Side-chain swaps in a minibinder against a clostridial nucleotidyltransferase domain

A surface that mixes acidic side chains, basic ones and exposed nonpolar groups poses a chemical problem: a binder must fit its shape while compensating every charge it strips of water. Here that surface belongs to a nucleotidyltransferase domain-containing protein from Clostridia, and its partner is a helical minibinder of 94 residues. All structures and binding effects below are computed, and only experiments could confirm them.

Target sequence: MKSNVEYELDFDLREEIREIKNLISKHIINSEVYLFGSVSKGQYSKNSDIDILVLIDDEKSLRELRNLRHFLEDEIECLRLNREVDIKLYTKNRFLDISSHPSFEQAILKDLVDIRSW

Starting binder: SGRYEIYRAARAEVAGMRTPLQRRIDELIDRLYEVKERHDEAIEELRELERRGADPERQRELRRRARELRAESWALDARIVEALEADDRERRAQ

The two are predicted to dock like this:
């Protein structure tokens, strides 16, 4: 993690991100939760998506991960946030494997901001 | 969206190294993003109309459209998962 953008964001946006993180952490014990994309870089507009990366233990199949992501998306929709939220959900081992080669996952590594403490 | 732009750039970098199955996965992901964009557009208009309390018939149309687009996106997700599982099996066999 290079820099903490937490205090550079508009208050309302920071609060939305905190709500998302709290919801994810409530449902997935010991998850790692990161912000990435334009918001993590402080380079966002009124319509920018909130991009969230979630890493969990290694014992879930791709199908189980998809089901869990859909569940989280439904729960986040109930928050009625002002912005759209994109969730990327992986096991930690799968994410590390994919990001070790040229890939979308490798490209976002430099932008990850750990938001577990927000 | 910026996430789709990053994905496209990474895909272009490895284009010559893609198997037919991996190219199919890329195609499915492109379609998924197209569906997500249409869904986001419908939701944006719906939220505007709801805020103004306007045009209840258009609101009903947008809710139906959003449900259809969400169903379409979930169908694409299922196809992507199946293709990814197949790709993992091919890579393990090598």
């Amino acid at each position: 993690m290079k820099s903490n953008v937490e205090y550079e964001l508009d208050f309302d946006l920071r609060e939305e991100i905190r709500e998302i993180k709290n919801l994810i952490s409530k449902h997935i014990i010991n998850s790692e939760v990161y912000l990435f994309g334009s918001v993590s870089k402080g380079q966002y507009s009124k319509n920018s998506d909130i991009d969230i990366l979630v890493l969990i233990d290694d014992e879930k199949s791709l199908r189980e991960l998809r089901n869990l992501r859909h569940f989280l998306e439904d729960e986040i929709e109930c928050l009625r946030l002002n912005r759209e939220v994109d969730i990327k959900l992986y096991t930690k081992n799968r994410f590390l494997d994919i990001s070790s080669h040229p890939s979308f996952e490798q490209a976002i590594l430099k932008d990850l901001v750990d938001i577990r403490s927000w | 969206s910026g996430r789709y732009e990053i994905y496209r750039a990474a895909r272009a970098e490895v284009a010559g190294m893609r198997t037919p199955l991996q190219r199919r996965i890329d195609e499915l992901i492109d379609r998924l993003y197209e569906v997500k964009e249409r869904h986001d557009e419908a939701i944006e208009e719906l939220r505007e109309l709801e805020r103004r309390g306007a045009d209840p018939e258009r609101q009903r149309e947008l809710r139906r459209r959003a449900r259809e687009l969400r169903a379409e996106s979930w169908a694409l997700d299922a196809r992507i998962v199946e293709a990814l599982e197949a790709d993992d099996r091919e890579r393990r066999a090598q």

Each mutant is compared with the baseline, the best design so far, which at first is the starting binder. Swaps always refer to the binder.

R91Y, in helix 3, ranks far lower. The arginine only grazes target D97, yet with tyrosine the binder has no reliable placement. So slight a contact does not explain the drop.

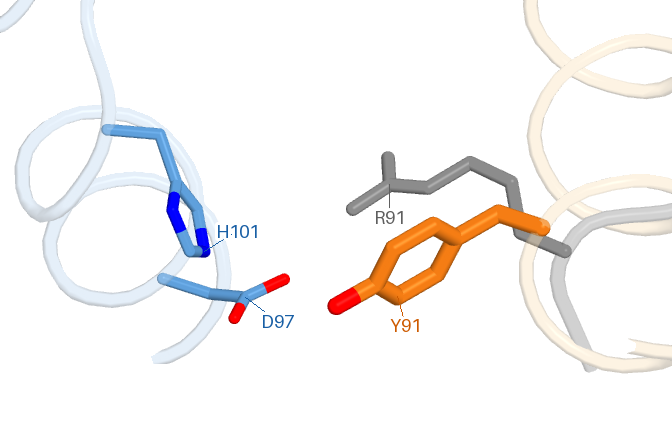
R91Y near target D97 and H101, with the old side chain gray, the new one orange and target residues blue. Throughout, dashed lines are the polar contacts of just the one model drawn; the description keeps to bonds found in a majority of the models.

D77P is predicted to impair binding severely. This helix 3 aspartate lies against target R66, forms a salt bridge with target R69 and hydrogen-bonds to target H70. The mutant's pose is uncertain, plausibly because proline both removes the charge and disrupts the helix.

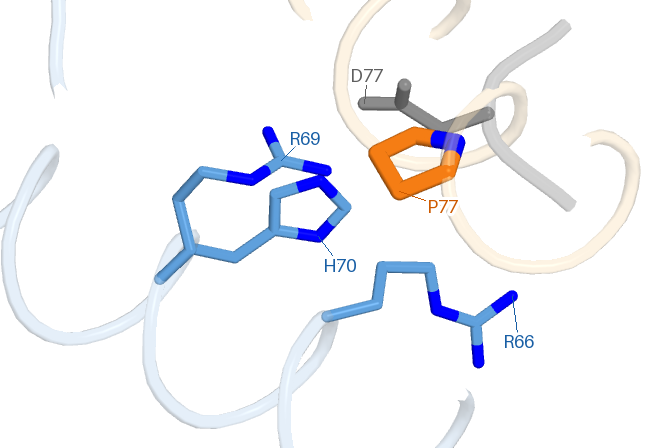
D77P laid onto the baseline pose, with target R66, R69 and H70.

With E13M, in helix 1, the ranking is about the same. Methionine rests against target P102, which glutamate hardly reaches, but the added nonpolar contact brings no clear benefit and is not kept.

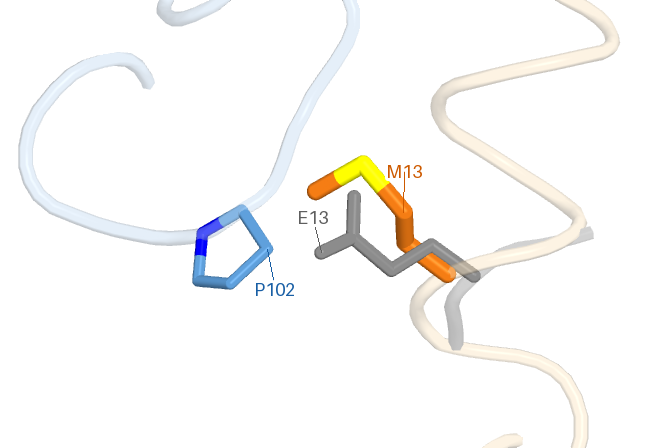
E13M beside target P102.

R47Y and R70S together make the modelled interaction much weaker. In the baseline, binder R47 on helix 2 pairs with target E84, and binder R70 on helix 3 pairs with target D74 and E77. No dependable pose emerges for the mutant. Losing these salt bridges is a likely cause, although the pair cannot show each swap's share.

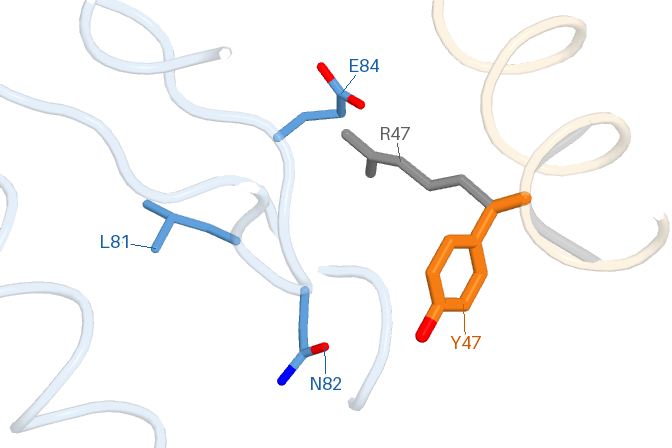
R47Y laid onto the baseline pose, with target L81, N82 and E84.

A10Q ranks lower. Alanine on helix 1 sits against target S103, and with glutamine the complex is no longer modelled with confidence. The longer side chain may lack room.

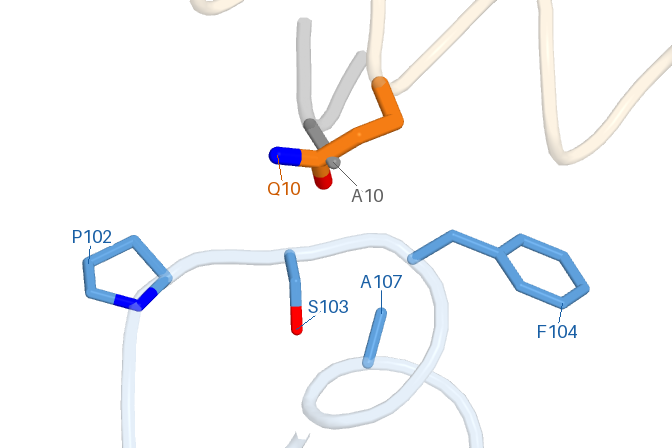
A10Q among target P102, S103, F104 and A107.

Y7M, also in helix 1, is predicted to impair binding greatly. Tyrosine contacts target F104, while the methionine mutant finds no convincing fit. A flexible chain may be a poor substitute for a flat ring against this aromatic partner.

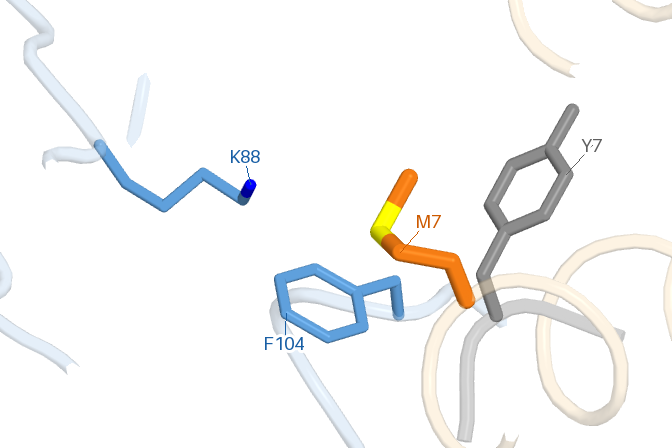
Y7M with target K88 and F104.

W74H leaves predicted binding roughly unchanged. At this helix 3 position, histidine lies against target H70 as tryptophan does, and binder R47 gains a hydrogen bond to the backbone of target L81. A smaller ring seems adequate, but the baseline keeps tryptophan.

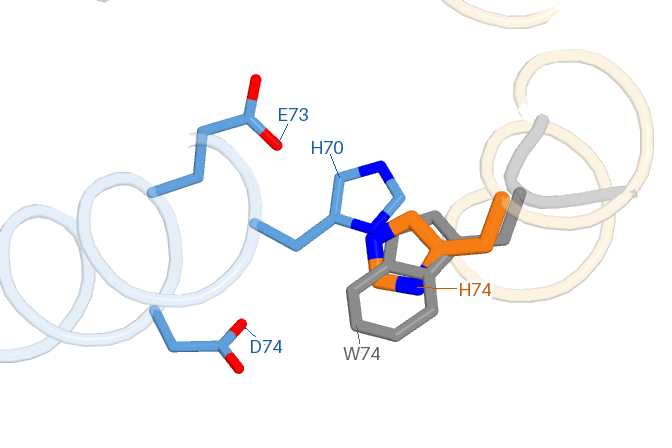
W74H with target H70, E73 and D74.

R70N also ranks about level. The salt bridges to target D74 and E77 disappear, as does that between binder R47 and target E84, and asparagine finds no lasting partner. Helix 1 contacts shift too: binder I6 moves from target F104 to G37, binder V14 replaces A10 against target S103, and binder M17 reaches target P102. These gains may offset the losses, and the baseline stands.

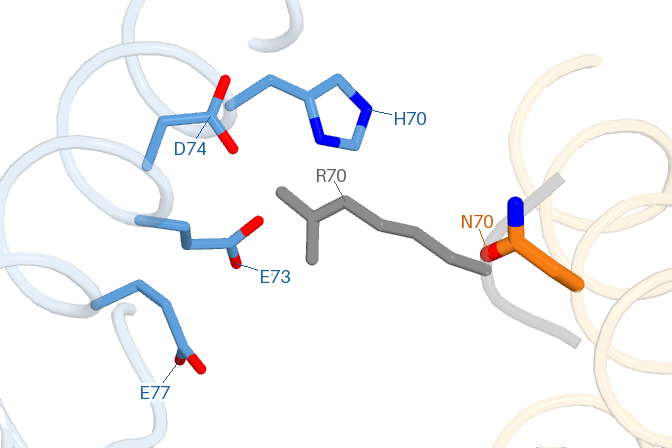
R70N with target H70, E73, D74 and E77.

I43A, in helix 2, makes the modelled interaction much stronger and becomes the baseline. Both side chains merely brush target E84, so the local contact does not explain the gain. Elsewhere, binder E44 meets target N47, and binder K36 forms a salt bridge with target D86 while approaching the like-charged target K88. Removing bulk may let the helix settle better against the target.

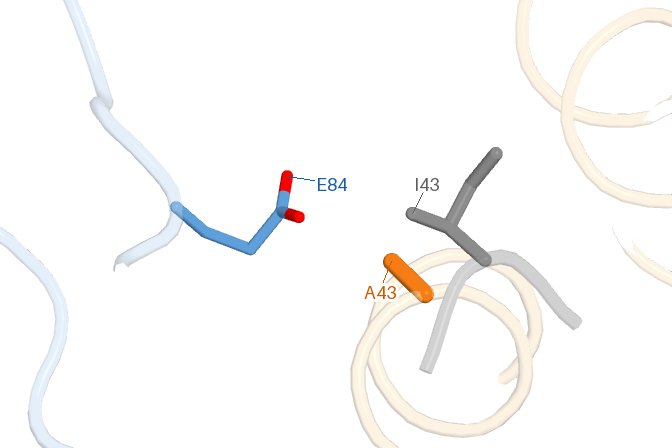
I43A beside target E84.

E82R makes little difference to the ranking and is set aside. Either residue at this helix 3 position only skims target R63, which may be why reversing the charge is tolerated. Binder K36 moves away from target K88, while binder W74 loses its hydrogen bond to target E73 and binder E85 leaves target L62.

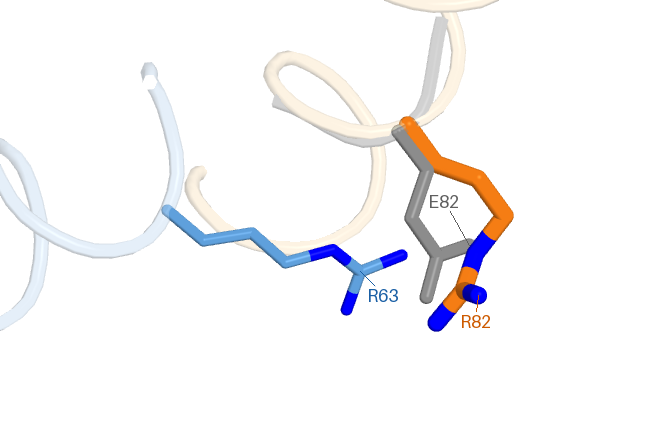
E82R beside target R63.

W74S ranks far lower. In this baseline, tryptophan covers target H70 and D74 and hydrogen-bonds to target E73, whereas serine leaves the binder's placement in doubt. Since histidine is tolerated in the earlier baseline, the loss of a ring probably matters more than the loss of tryptophan itself.

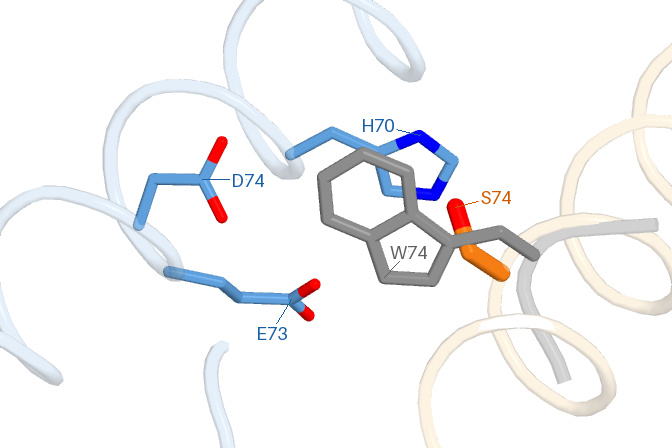
W74S laid onto the baseline pose, with target H70, E73 and D74.

With W74Y, the modelled interaction holds about steady. Tyrosine keeps the contact with target H70 and the hydrogen bond to target E73, though not the contact with target D74, and binder K36 draws away from target K88. This supports a preference for an aromatic ring, and tryptophan stays.

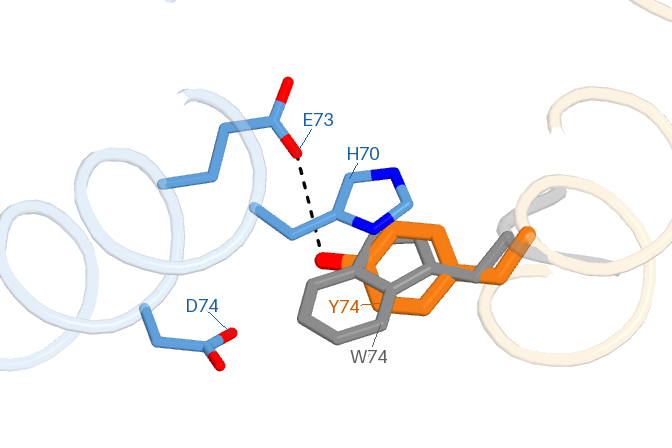
W74Y with target H70, E73 and D74.

Combining E44L with V81A is predicted to impair binding sharply. Binder E44 on helix 2 hydrogen-bonds to target N47, and binder V81 on helix 3 nestles among target L62, R63 and R66. The mutant has no trustworthy pose. Leucine cannot make that hydrogen bond and alanine fills less space, so either or both could be responsible.

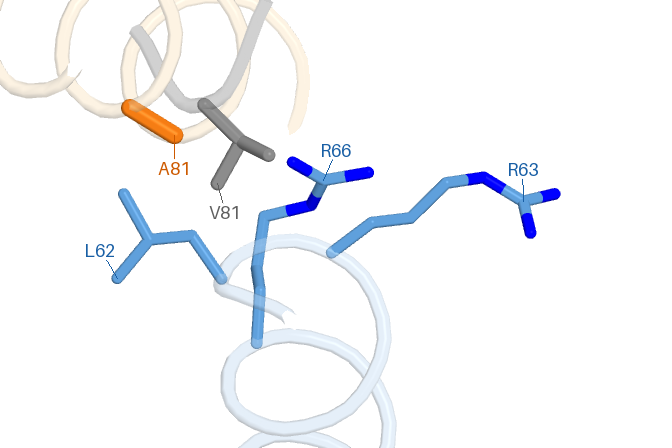
V81A with target L62, R63 and R66.

R3A, in helix 1, ranks higher and is carried forward. The arginine forms salt bridges with target D49, D51 and D86, while alanine only lightly touches target F36, D51, D86, K88 and F104. Binder Y33 gains a hydrogen bond to target K88, although binder E13 leaves target P102 and binder R91 nears the like-charged target R94. Perhaps the salt bridges do not repay the cost of confining and dehydrating a long side chain.

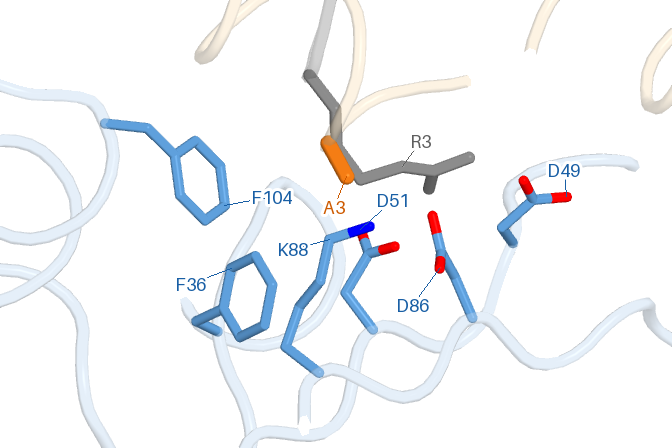
R3A among target F36, D49, D51, D86, K88 and F104.

G2S with D40A is predicted to improve binding, and both join the baseline. Glycine has no consistent partner, whereas serine fits against target G37 and S38 and hydrogen-bonds to the target's S38 backbone and D51. On helix 2, alanine keeps the contact with target E84 but removes a negative charge near target D49 and E84, and binder H39 gains a hydrogen bond to that glutamate. New hydrogen bonds and reduced repulsion could both help, but neither swap is tested alone.

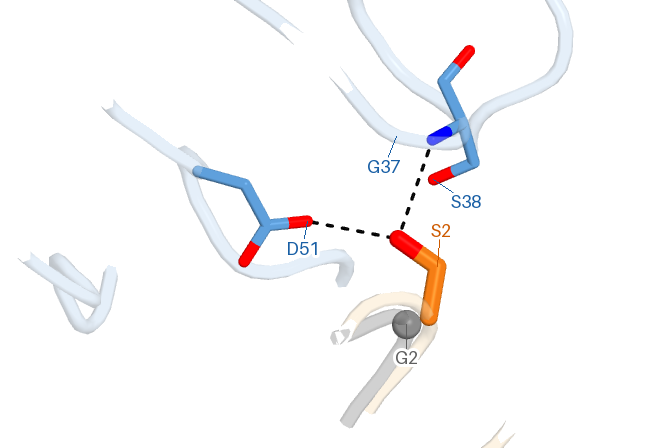
G2S with target G37, S38 and D51.

H39K ranks much like the baseline and is not kept. It trades the hydrogen bond to target E84 for a salt bridge with target E77, which binder R70 gives up. Hydrogen bonds from binder R47 to the target N82 backbone and from binder W74 to target E73 also go. The lysine appears to redistribute contacts without net gain.

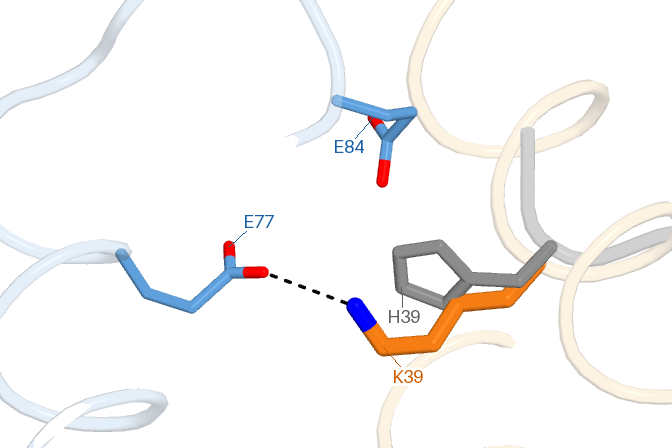
H39K with target E77 and E84.

The best design overall carries G2S, R3A, D40A and I43A. It ranks far higher than the start, and its interface is predicted with confidence.

Its sequence: SSAYEIYRAARAEVAGMRTPLQRRIDELIDRLYEVKERHAEAAEELRELERRGADPERQRELRRRARELRAESWALDARIVEALEADDRERRAQ

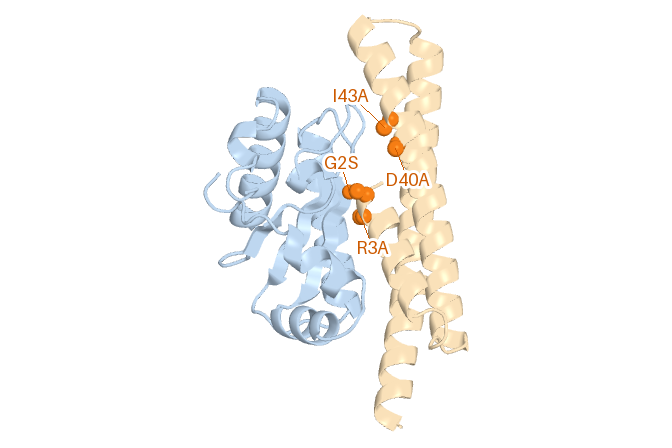
The final complex, with the target pale blue, the binder pale orange and side chains that differ from the start as orange spheres.

The predictions favor a binder that engages this target with three helices. On helix 3, they favor an aromatic ring at position 74 against target H70 and aspartate at 77 beside target R69, with V81 against target L62, R63 and R66. Binder E85 and D88 pair with target R63 and R94, although neither is varied. On helix 1, they favor small residues at 3 and 10 and tyrosine at 7, even though that ring is not among the final contacts. Binder S2 supplies hydrogen bonds, and binder I6 covers target F104 and I108.

On helix 2, the favored pattern is small, uncharged side chains at 40 and 43 near target E84, with binder R47 supplying the opposite charge and binder Y33, H39 and E44 making hydrogen bonds. Binder positions 13, 39, 70 and 82 tolerate the single swaps tried. The predictions argue against proline at 77, serine at 74, methionine at 7, glutamine at 10 and tyrosine at 91, and against the pairs R47Y with R70S and E44L with V81A. Overall, they suggest that close fit matters more at this site than accumulating salt bridges.